The target is an ApeI dehydratase-like domain-containing protein from Pseudoalteromonas luteoviolacea. Its binding site combines an exposed strand edge, neighboring loops and a helical surface where hydrophobic side chains lie beside an aspartate.

Target sequence: MNKEIKIPESQVVTENQQEVVLQLSITADVMYFQGHFPNAPVLPGVVLLDWAVQFAQRYFPFFSAHVMEVQALKFQKVIHPNSQVILNLNKSGDNKVVFRYHSCEGLHGAGRLLF

The starting design is a 63-residue minibinder: PPDEEVEVEVEEEENENGIRLVLTMPLKQRGRALLASQDRLDRVRERAKEKGLPPEVTIRFTN

Backbone model:
Amino acid sequence: MNKEIKIPESQVVTENQQEVVLQLSITADVMYFQGHFPNAPVLPGVVLLDWAVQFAQRYFPFFSAHVMEVQALKFQKVIHPNSQVILNLNKSGDNKVVFRYHSCEGLHGAGRLLF
Amino acid sequence: PPDEEVEVEVEEEENENGIRLVLTMPLKQRGRALLASQDRLDRVRERAKEKGLPPEVTIRFTN
């Protein structure tokens, strides 16, 4: 049906009402590496944000189906194809989630989502 | 022309305390708006490195 990889394969490391920790396998066939950039593939930073929204909605159902604001957004170390990355999602109250992507290379991206 | 695809409102302040960036973009076209903003985000990150302080970035989505 859908043959393009739009979101990485994930394994749950921790899951409770407050926190979700995922191991992400970001393979070279993730579609967002295409054309970004020839000879130096890197994951666009905005893709990390979009994935964090999708995972937050999957694991923390909220009354609002839409993210309304992102605060304290940070992008640091780029992500190359075939990387293993940890995503932390921490819920705060009914409508906030703090996300953080990290690996042995350091921090890749972080922010706070308001739903 | 790339700026015709979606409208993103930009508020940017640069001073001795660093760079603050607020992007306001339509919720209905979030994907396009985010992609259209990638270059600006990259440039702000590079300018912030020169100051030694990470930029403060907020994105607001509108109906």
């Amino acid at each position: 049906m859908n043959k393009e990889i739009k979101i990485p394969e994930s394994q749950v490391v921790t899951e409770n009402q407050q926190e979700v920790v995922l191991q992400l396998s970001i393979t070279a066939d993730v579609m967002y590496f295409q054309g970004h950039f020839p000879n130096a593939p890197v994951l666009p930073g905005v893709v990390l944000l979009d994935w964090a929204v999708q995972f937050a909605q999957r694991y923390f159902p909220f009354f609002s189906a839409h993210v309304m604001e992102v605060q304290a957004l940070k992008f640091q170390k780029v992500i190359h194809p075939n990387s293993q990355v940890i995503l932390n999602l921490n819920k705060s109250g009914d409508n906030k989630v703090v996300f953080r992507y990290h690996s042995c290379e350091g921090l890749h991206g972080a922010g706070r989502l308001l739903f | 022309p790339p700026d015709e695809e979606v409208e993103v409102e930009v508020e940017e302040e640069e001073n001795e305390n660093g760079i603050r960036l607020v992007l306001t973009m339509p919720l209905k076209q979030r994907g396009r708006a985010l992609l259209a903003s990638q270059d600006r985000l990259d440039r702000v990150r590079e300018r912030a490195k020169e100051k030694g302080l990470p930029p403060e970035v907020t994105i607001r989505f509108t109906n």

Every structure and binding outcome here is computed, and none is measured.

At the start, the binder's third strand pairs with the target's edge through backbone hydrogen bonds from Val57, Ile59 and Phe61. Its first helix sets Leu34 against target Val46 and Leu49, and Arg30 against target Asp50. Each variant is built from and compared with the baseline, the best design so far. Residues belong to the binder unless marked as the target's.

## Positions 31 and 35

Is binding worse or better with Gly31 to Arg and Leu35 to Phe?

Prediction: Better. In the first helix, Gly31 has no steady contact, whereas Arg31 forms a salt bridge with target Asp50 and a hydrogen bond with target Tyr32. Leu35 only grazes target Val46, while the broader Phe35 ring rests against target Tyr32, Val46, Val47 and Asp50. Filling this space plausibly outweighs the loss of Gln38's hydrogen bonds to the target backbone. Both edits enter the baseline, their separate shares unknown.

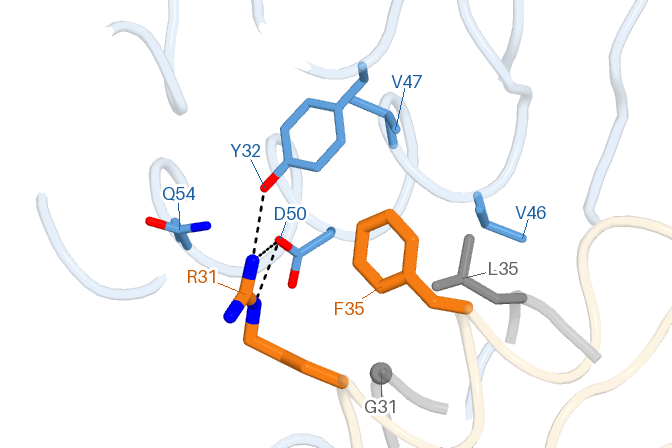
Leu35 to Phe and Gly31 to Arg near target Tyr32, Val46, Val47 and Asp50, with old side chains gray, new ones orange and target residues blue. Only one of the repeated predictions is pictured each time, with dashes for its possible hydrogen bonds; the text counts only contacts that most of the models share.

## Positions 35 and 38

How would binding shift if the binder took on Phe35 to Leu and Gln38 to Trp?

Prediction: It would likely weaken sharply. Leucine again reaches only the edge of target Val46, giving up the ring's broad contact. One helical turn along, Trp38 meets target Pro44 and Val46 just as glutamine does, so its bulk seems to offer no compensation. Neither edit is kept.

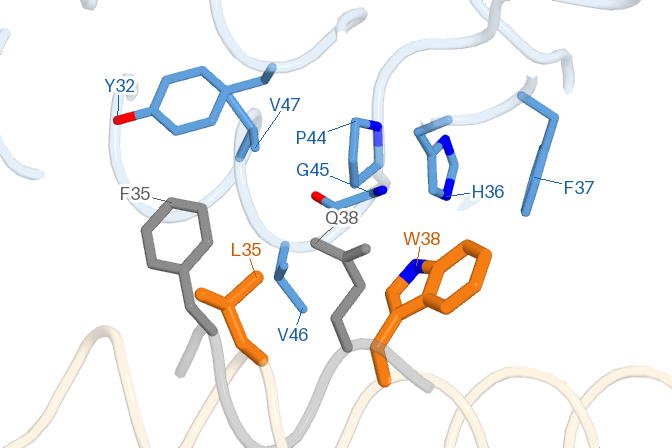
Gln38 to Trp and Phe35 to Leu, with target Tyr32, His36, Pro44, Val46 and Val47.

## Positions 45 and 57

With Arg45 to Trp and Val57 to Gln, which way does binding move?

Prediction: Steeply downward. In the baseline, the helix's Arg45 leans on target Phe75, and the strand's Val57 on target Leu73. The variant cannot be placed reliably, so no new contacts explain the loss. A polar amide may suit that leucine poorly, or tryptophan may be too bulky. The baseline stands.

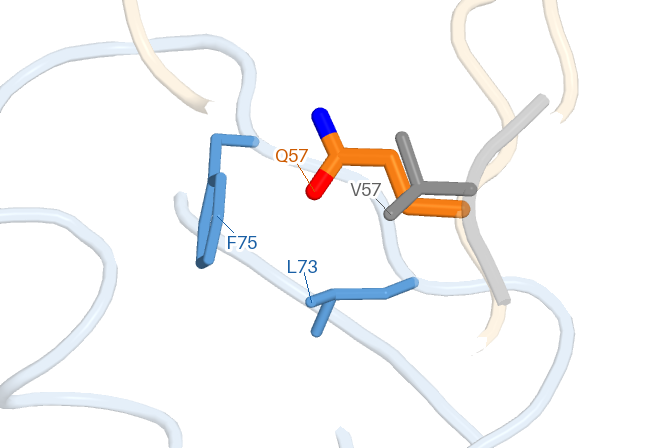
Val57 to Gln, with target Leu73 and Phe75.

## Positions 27 and 41

Does Leu27 to Asn, together with Leu41 to Ile, help or hurt binding?

Prediction: It hurts. Loop residue Leu27 lies against target His66, while the polar Asn27 finds no lasting partner. In the helix, Ile41 keeps leucine's faint touch on target Val46 but loses that on target Phe75. Arg31's hydrogen bond to target Tyr32 also disappears. Several small losses may add up, and both edits are dropped.

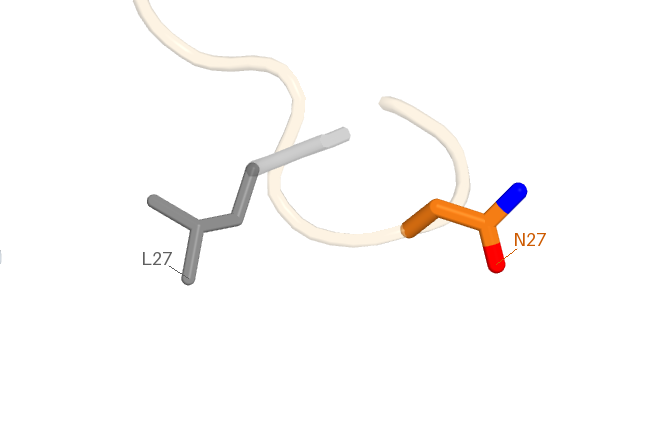
Leu27 to Asn, with the old binder laid onto the new pose and no target residue near enough to draw.

## Positions 35 and 38 again

Are Phe35 to Tyr and Gln38 to Leu worth making?

Prediction: Probably not; binding falls a long way. Tyr35 keeps the ring's contacts with target Tyr32, Val46 and Val47 but loses target Asp50, and Leu38 retains glutamine's packing partners. Arg31 loses its bond to target Tyr32, and Arg45 leaves target Phe75. These modest changes hardly explain so large a drop, though the added hydroxyl or missing amide may matter. Phe35 and Gln38 stay.

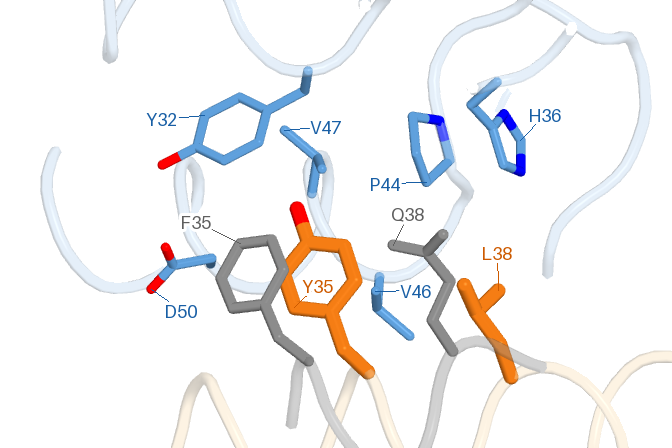
Phe35 to Tyr and Gln38 to Leu, with target Tyr32, Pro44, Val46, Val47 and Asp50.

## Positions 31 and 57

Can Arg31 to Lys with Val57 to Ile be regarded as beneficial?

Prediction: No, the pair is about neutral. Lysine preserves the salt bridge to target Asp50, though not the hydrogen bond to target Tyr32. Isoleucine, hydrophobic and beta-branched like valine, keeps the backbone bonds to target Ala72 and Leu73 and still nestles against the latter. These conservative edits are not carried forward.

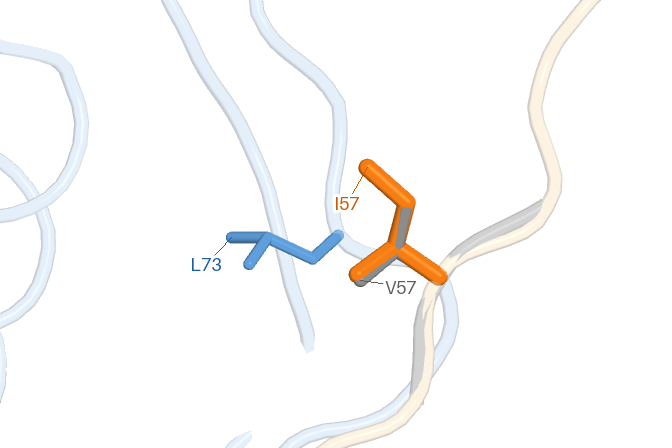
Val57 to Ile beside target Leu73.

## Positions 27 and 45

Is binding worse or better with Leu27 to Gln and Arg45 to Tyr?

Prediction: Better. Gln27 retains the contact with target His66, and its amide adds a hydrogen bond to the backbone of target Val67. Where Arg45 meets only target Phe75, Tyr45 lies across target Lys74 and Phe75 and hydrogen-bonds to the backbone of target Leu73. Either the loop's new bond or the ring's wider coverage could account for the gain. Both edits join the baseline.

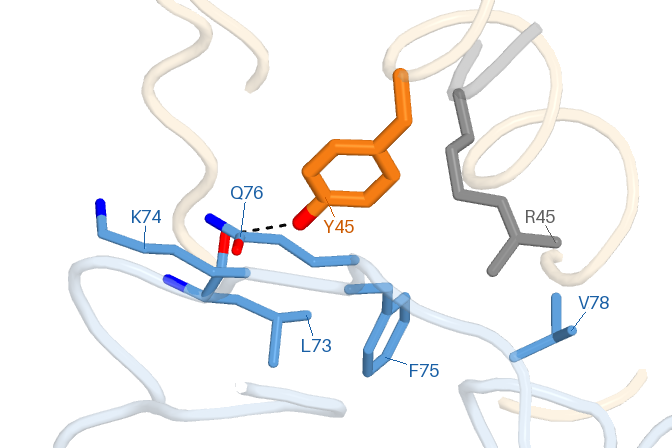
Arg45 to Tyr, with target Leu73, Lys74 and Phe75.

## Positions 31 and 57 again

How would binding shift with Arg31 to Gln and Val57 to Leu?

Prediction: It would likely weaken. Gln31 replaces the salt bridge to target Asp50 with a neutral hydrogen bond. Leu57 maintains the strand pairing, but target Leu73 loses its hydrogen bond from Tyr45 and its contact with Ile59. Leucine branches farther from the backbone than valine and may disturb its neighbors, although the two edits cannot be separated. Neither is retained.

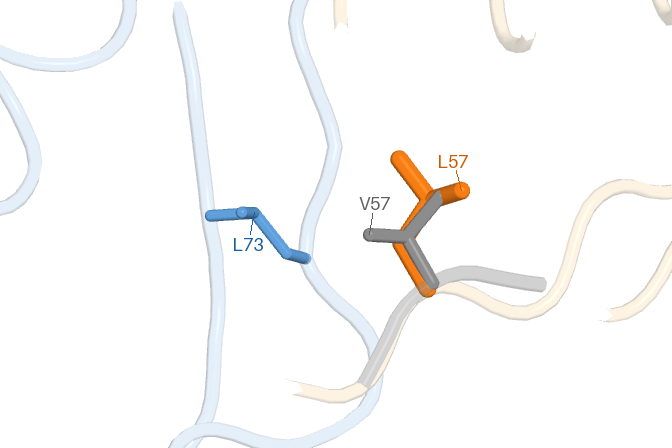
Val57 to Leu beside target Leu73.

## Positions 57 and 59

In which direction, if any, do Val57 to Leu and Ile59 to Pro move binding?

Prediction: Downward, by a wide margin. Ile59 normally shares backbone hydrogen bonding with target Val70, extending the pairing made by Val57. The variant yields no trustworthy bound structure. Proline lacks a backbone NH and fits poorly within a paired strand, so disrupted pairing is a reasonable inference. The baseline is unchanged.

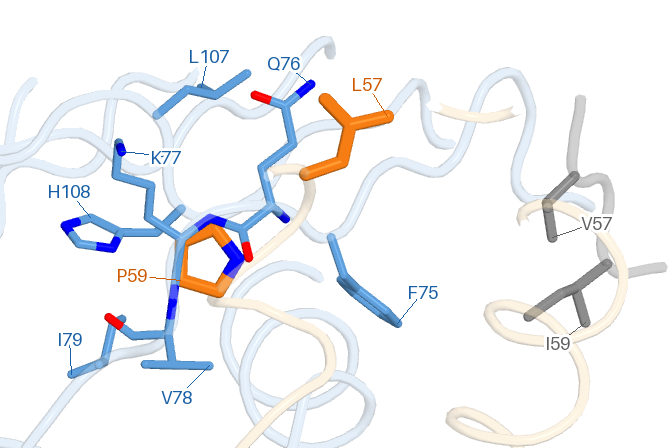
Val57 to Leu and Ile59 to Pro, laid onto the earlier design's pose, with target Phe75, Gln76, Lys77 and Val78.

## Positions 35 and 57

Does combining Phe35 to Pro with Val57 to Ile hurt binding or help it?

Prediction: It hurts. Pro35 merely brushes target Val46, abandoning the ring's contacts with target Tyr32 and Val47, and proline also tends to distort helices. Arg30 loses its salt bridge to target Asp50. Since Ile57 keeps valine's contacts and appears in an earlier neutral pair, proline is the likelier cause. Both edits are set aside.

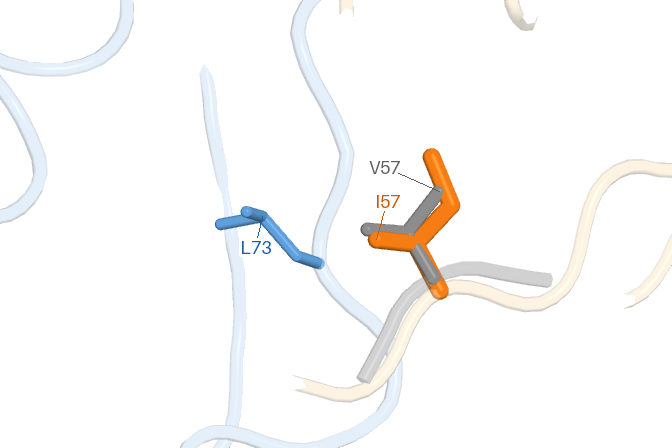
Val57 to Ile, with target Leu73 alongside.

## Positions 57 and 59 again

What about Val57 to Met and Ile59 to Met: are they worth it?

Prediction: Probably not; binding falls. The backbone pairing survives, and the longer side chains reach farther, Met57 to target Phe75 and Met59 to target Leu49. Tyr45, however, loses its contact with target Lys74. Flexible methionines may support the strand less well than beta-branched residues, despite touching more of the target. Val57 and Ile59 remain.

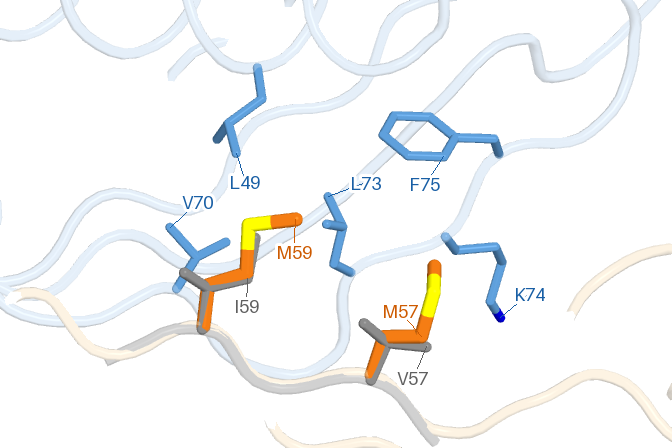
Ile59 to Met and Val57 to Met, with target Leu49, Val70, Leu73 and Phe75.

## Positions 27 and 58

Can Gln27 to Ser with Thr58 to Ile be considered beneficial?

Prediction: No, it makes little difference. Ser27 hydrogen-bonds to target His66, replacing glutamine's packing there and its bond to target Val67. On the strand, Ile58 rests against target Glu69 as threonine does. One polar contact seems to stand in for another, and the baseline stays as it is.

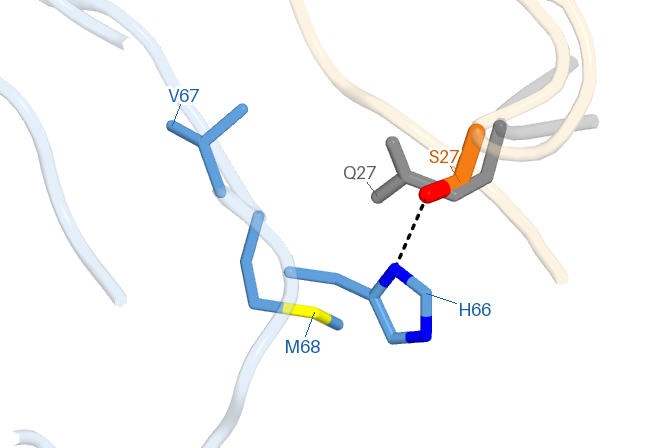
Gln27 to Ser, with target His66, Val67 and Met68.

## Positions 31 and 45

Is binding worse or better with Arg31 to Glu and Tyr45 to Phe?

Prediction: Neither; it is about the same. Glu31 puts a negative charge near target Asp50 in place of a salt bridge. Phe45 gives up tyrosine's hydrogen bond but covers target Leu73, Lys74 and Phe75. Either the charge at 31 matters less than it appears to, or phenylalanine offsets the repulsion. The pair is not adopted.

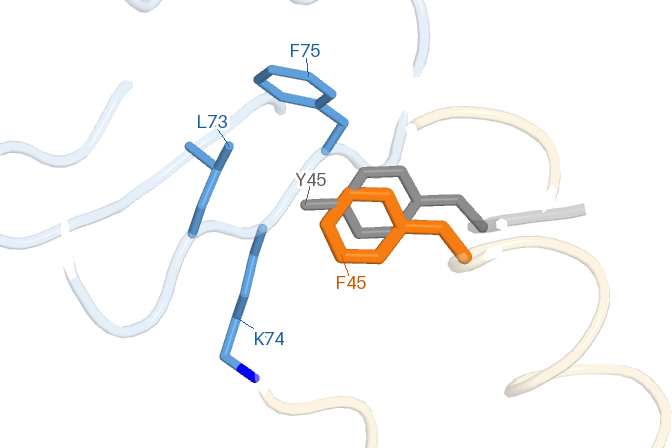
Tyr45 to Phe, with target Leu73, Lys74 and Phe75.

## Positions 30 and 42

How would binding respond if the helix took on Arg30 to Val and Asp42 to Met?

Prediction: It would likely weaken. Val30 cannot form arginine's salt bridge to target Asp50 and only skims target His66 and Val67. Met42 exchanges aspartate's faint contact with target His36 for packing against target Phe75. Meanwhile, Gln27 and Gln38 lose hydrogen bonds to target Val67 and His36, respectively. The added hydrophobic contact apparently fails to repay the polar losses, and neither edit is kept.

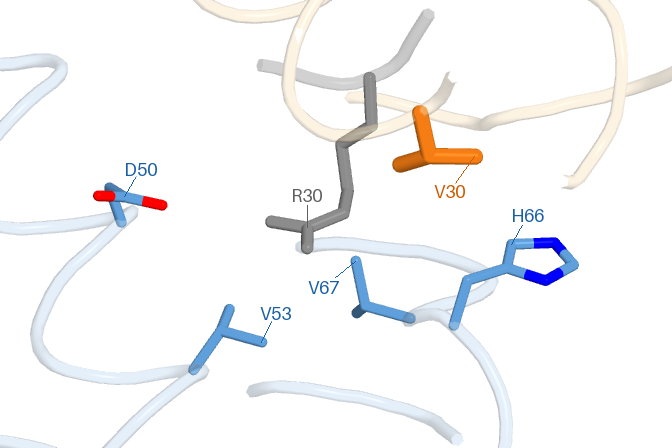
Arg30 to Val, with target Asp50, Val53, His66 and Val67.

## Positions 59 and 60

Which way does binding go with Ile59 to Lys and Arg60 to Tyr?

Prediction: Sharply downward. In the baseline strand, Ile59 sits against target Val70 and Leu73, and Arg60 forms a salt bridge with target Glu69. The edits put a charge at a hydrophobic position and remove a complementary charge next door. Either could be costly, but the variant's placement is too uncertain to tell. The baseline holds.

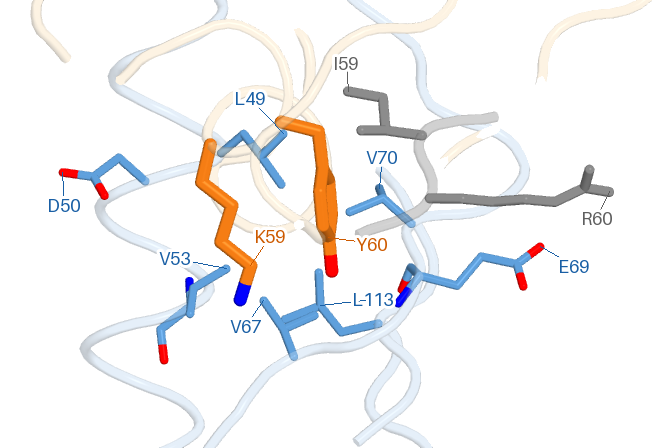
Ile59 to Lys and Arg60 to Tyr, laid onto the earlier design's pose, with target Leu49, Glu69 and Val70.

## Positions 31 and 45 again

Do Arg31 to Gln and Tyr45 to Leu help or hurt binding?

Prediction: They hurt. Gln31 again trades the salt bridge with target Asp50 for a hydrogen bond. Leu45 touches only target Phe75, losing tyrosine's reach to target Leu73 and Lys74. Because even Glu31 is tolerated alongside Phe45, the missing ring is a plausible cause, though Gln31 cannot be cleared. Both edits are discarded.

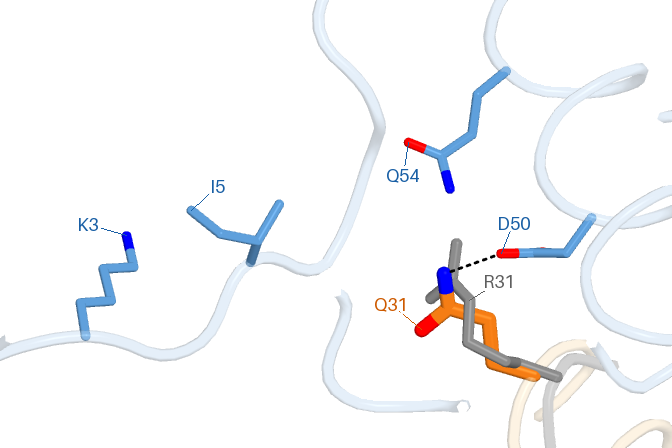
Arg31 to Gln, with target Lys3, Ile5, Asp50 and Gln54.

## Positions 57 and 63

Is it worth making Val57 to Thr and Asn63 to Arg?

Prediction: Probably not; binding declines. Threonine preserves valine's shape, backbone bonds and contact with target Leu73. At the chain's end, Arg63 swaps a glancing contact with target Met68 for one with target His66. The contacts leave the decline unexplained, although a hydroxyl beside the target's leucine may be unfavorable. Neither edit goes forward.

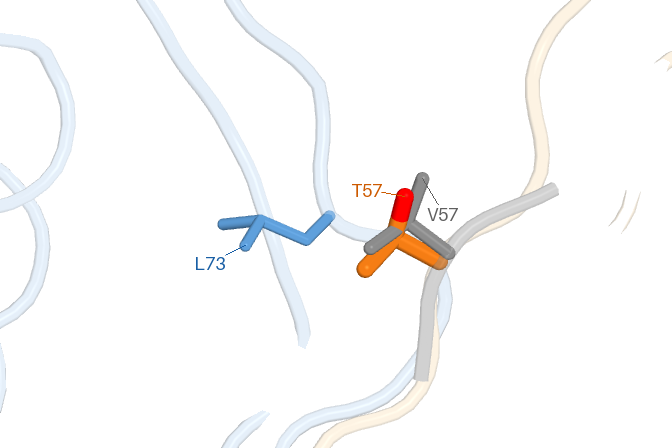
Val57 to Thr beside target Leu73.

## Positions 30 and 57

Can Arg30 to Glu with Val57 to Glu be regarded as beneficial?

Prediction: No, it is strongly detrimental. No dependable complex emerges, so any explanation rests on the old contacts. Glu30 would replace the salt bridge to target Asp50 with a like charge, and Glu57 would press a carboxylate against hydrophobic target Leu73. The baseline is retained.

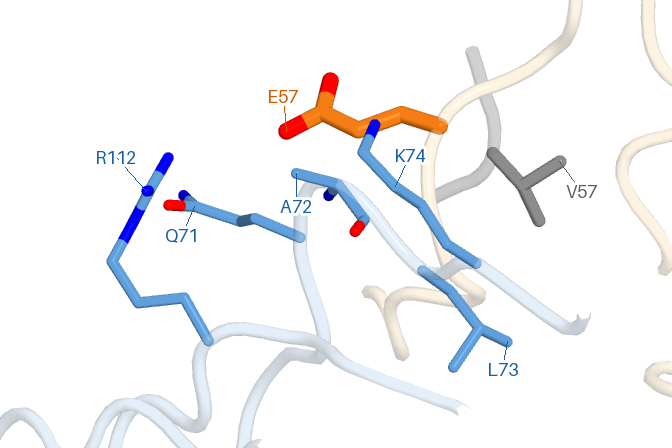
Val57 to Glu, laid onto the earlier design's pose, with target Ala72, Leu73 and Lys74.

## Positions 34 and 45

Is binding worse or better with Leu34 to Met and Tyr45 to Phe?

Prediction: Better. Leu34 contacts only target Leu49 in the baseline, while the longer Met34 also reaches from the helix to target Val46 and Asp50. Phe45 again covers target Leu73, Lys74 and Phe75 without tyrosine's hydrogen bond. Broader packing seems to outweigh the loss of Arg30's salt bridge and of Ile59's contact with target Leu73. Neither edit is tested alone, and both are kept.

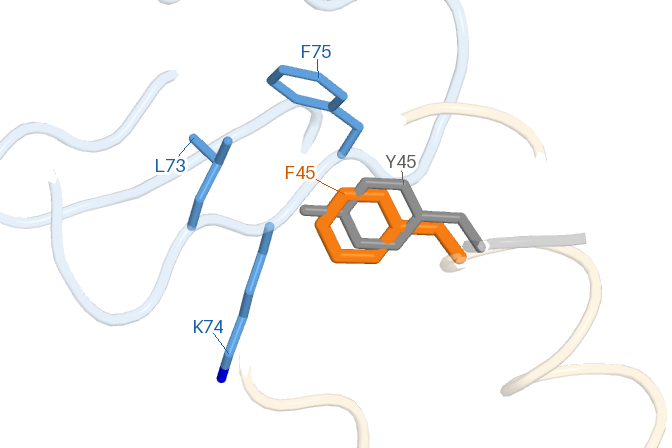
Tyr45 to Phe against target Leu73, Lys74 and Phe75.

## What the predictions favor

The best design carries Leu27 to Gln, Gly31 to Arg, Leu34 to Met, Leu35 to Phe and Arg45 to Phe. It is predicted to bind far better than the start, and its interface is modelled with confidence.

Final sequence: PPDEEVEVEVEEEENENGIRLVLTMPQKQRRRAMFASQDRLDRVFERAKEKGLPPEVTIRFTN

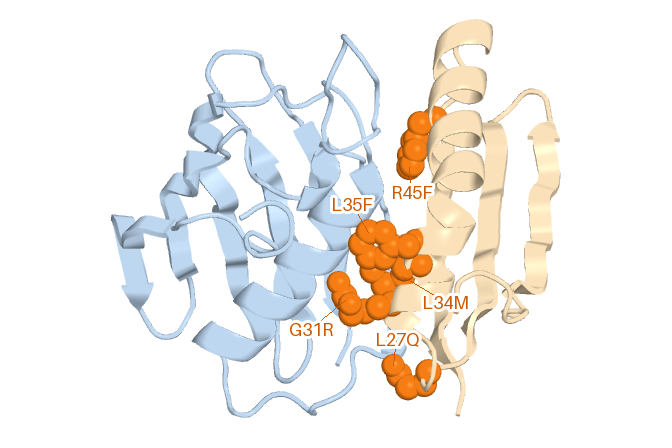
The whole final complex, with the target pale blue, the binder pale orange and side chains that differ from the start as orange spheres.

Because the edits come in pairs, preferences at single positions are inferences. The predictions favor a strand paired with the target's edge through positions 57, 59 and 61. That means hydrophobic, beta-branched residues, Val or Ile at 57 and Ile at 59, with Arg60 facing target Glu69 and the unvaried Phe61 against target Val67, Met68 and Val70.

On the helix, they favor Met34 and Phe35 over the patch around target Val46, Gln38 beside target His36 and Pro44, and Phe or Tyr at 45 against target Lys74 and Phe75. Arginines at 30 and 31 suit the site, though neither salt bridge to target Asp50 appears indispensable. Loop position 27 accommodates Gln or Ser, each hydrogen-bonding to the target.

The predictions disfavor proline in the helix or strand, polar or charged residues at 57 and 59, and methionines at both together. They also argue against Leu or Tyr at 35 and Leu or Trp at 45, where the side chain's particular shape seems to matter as much as its hydrophobicity.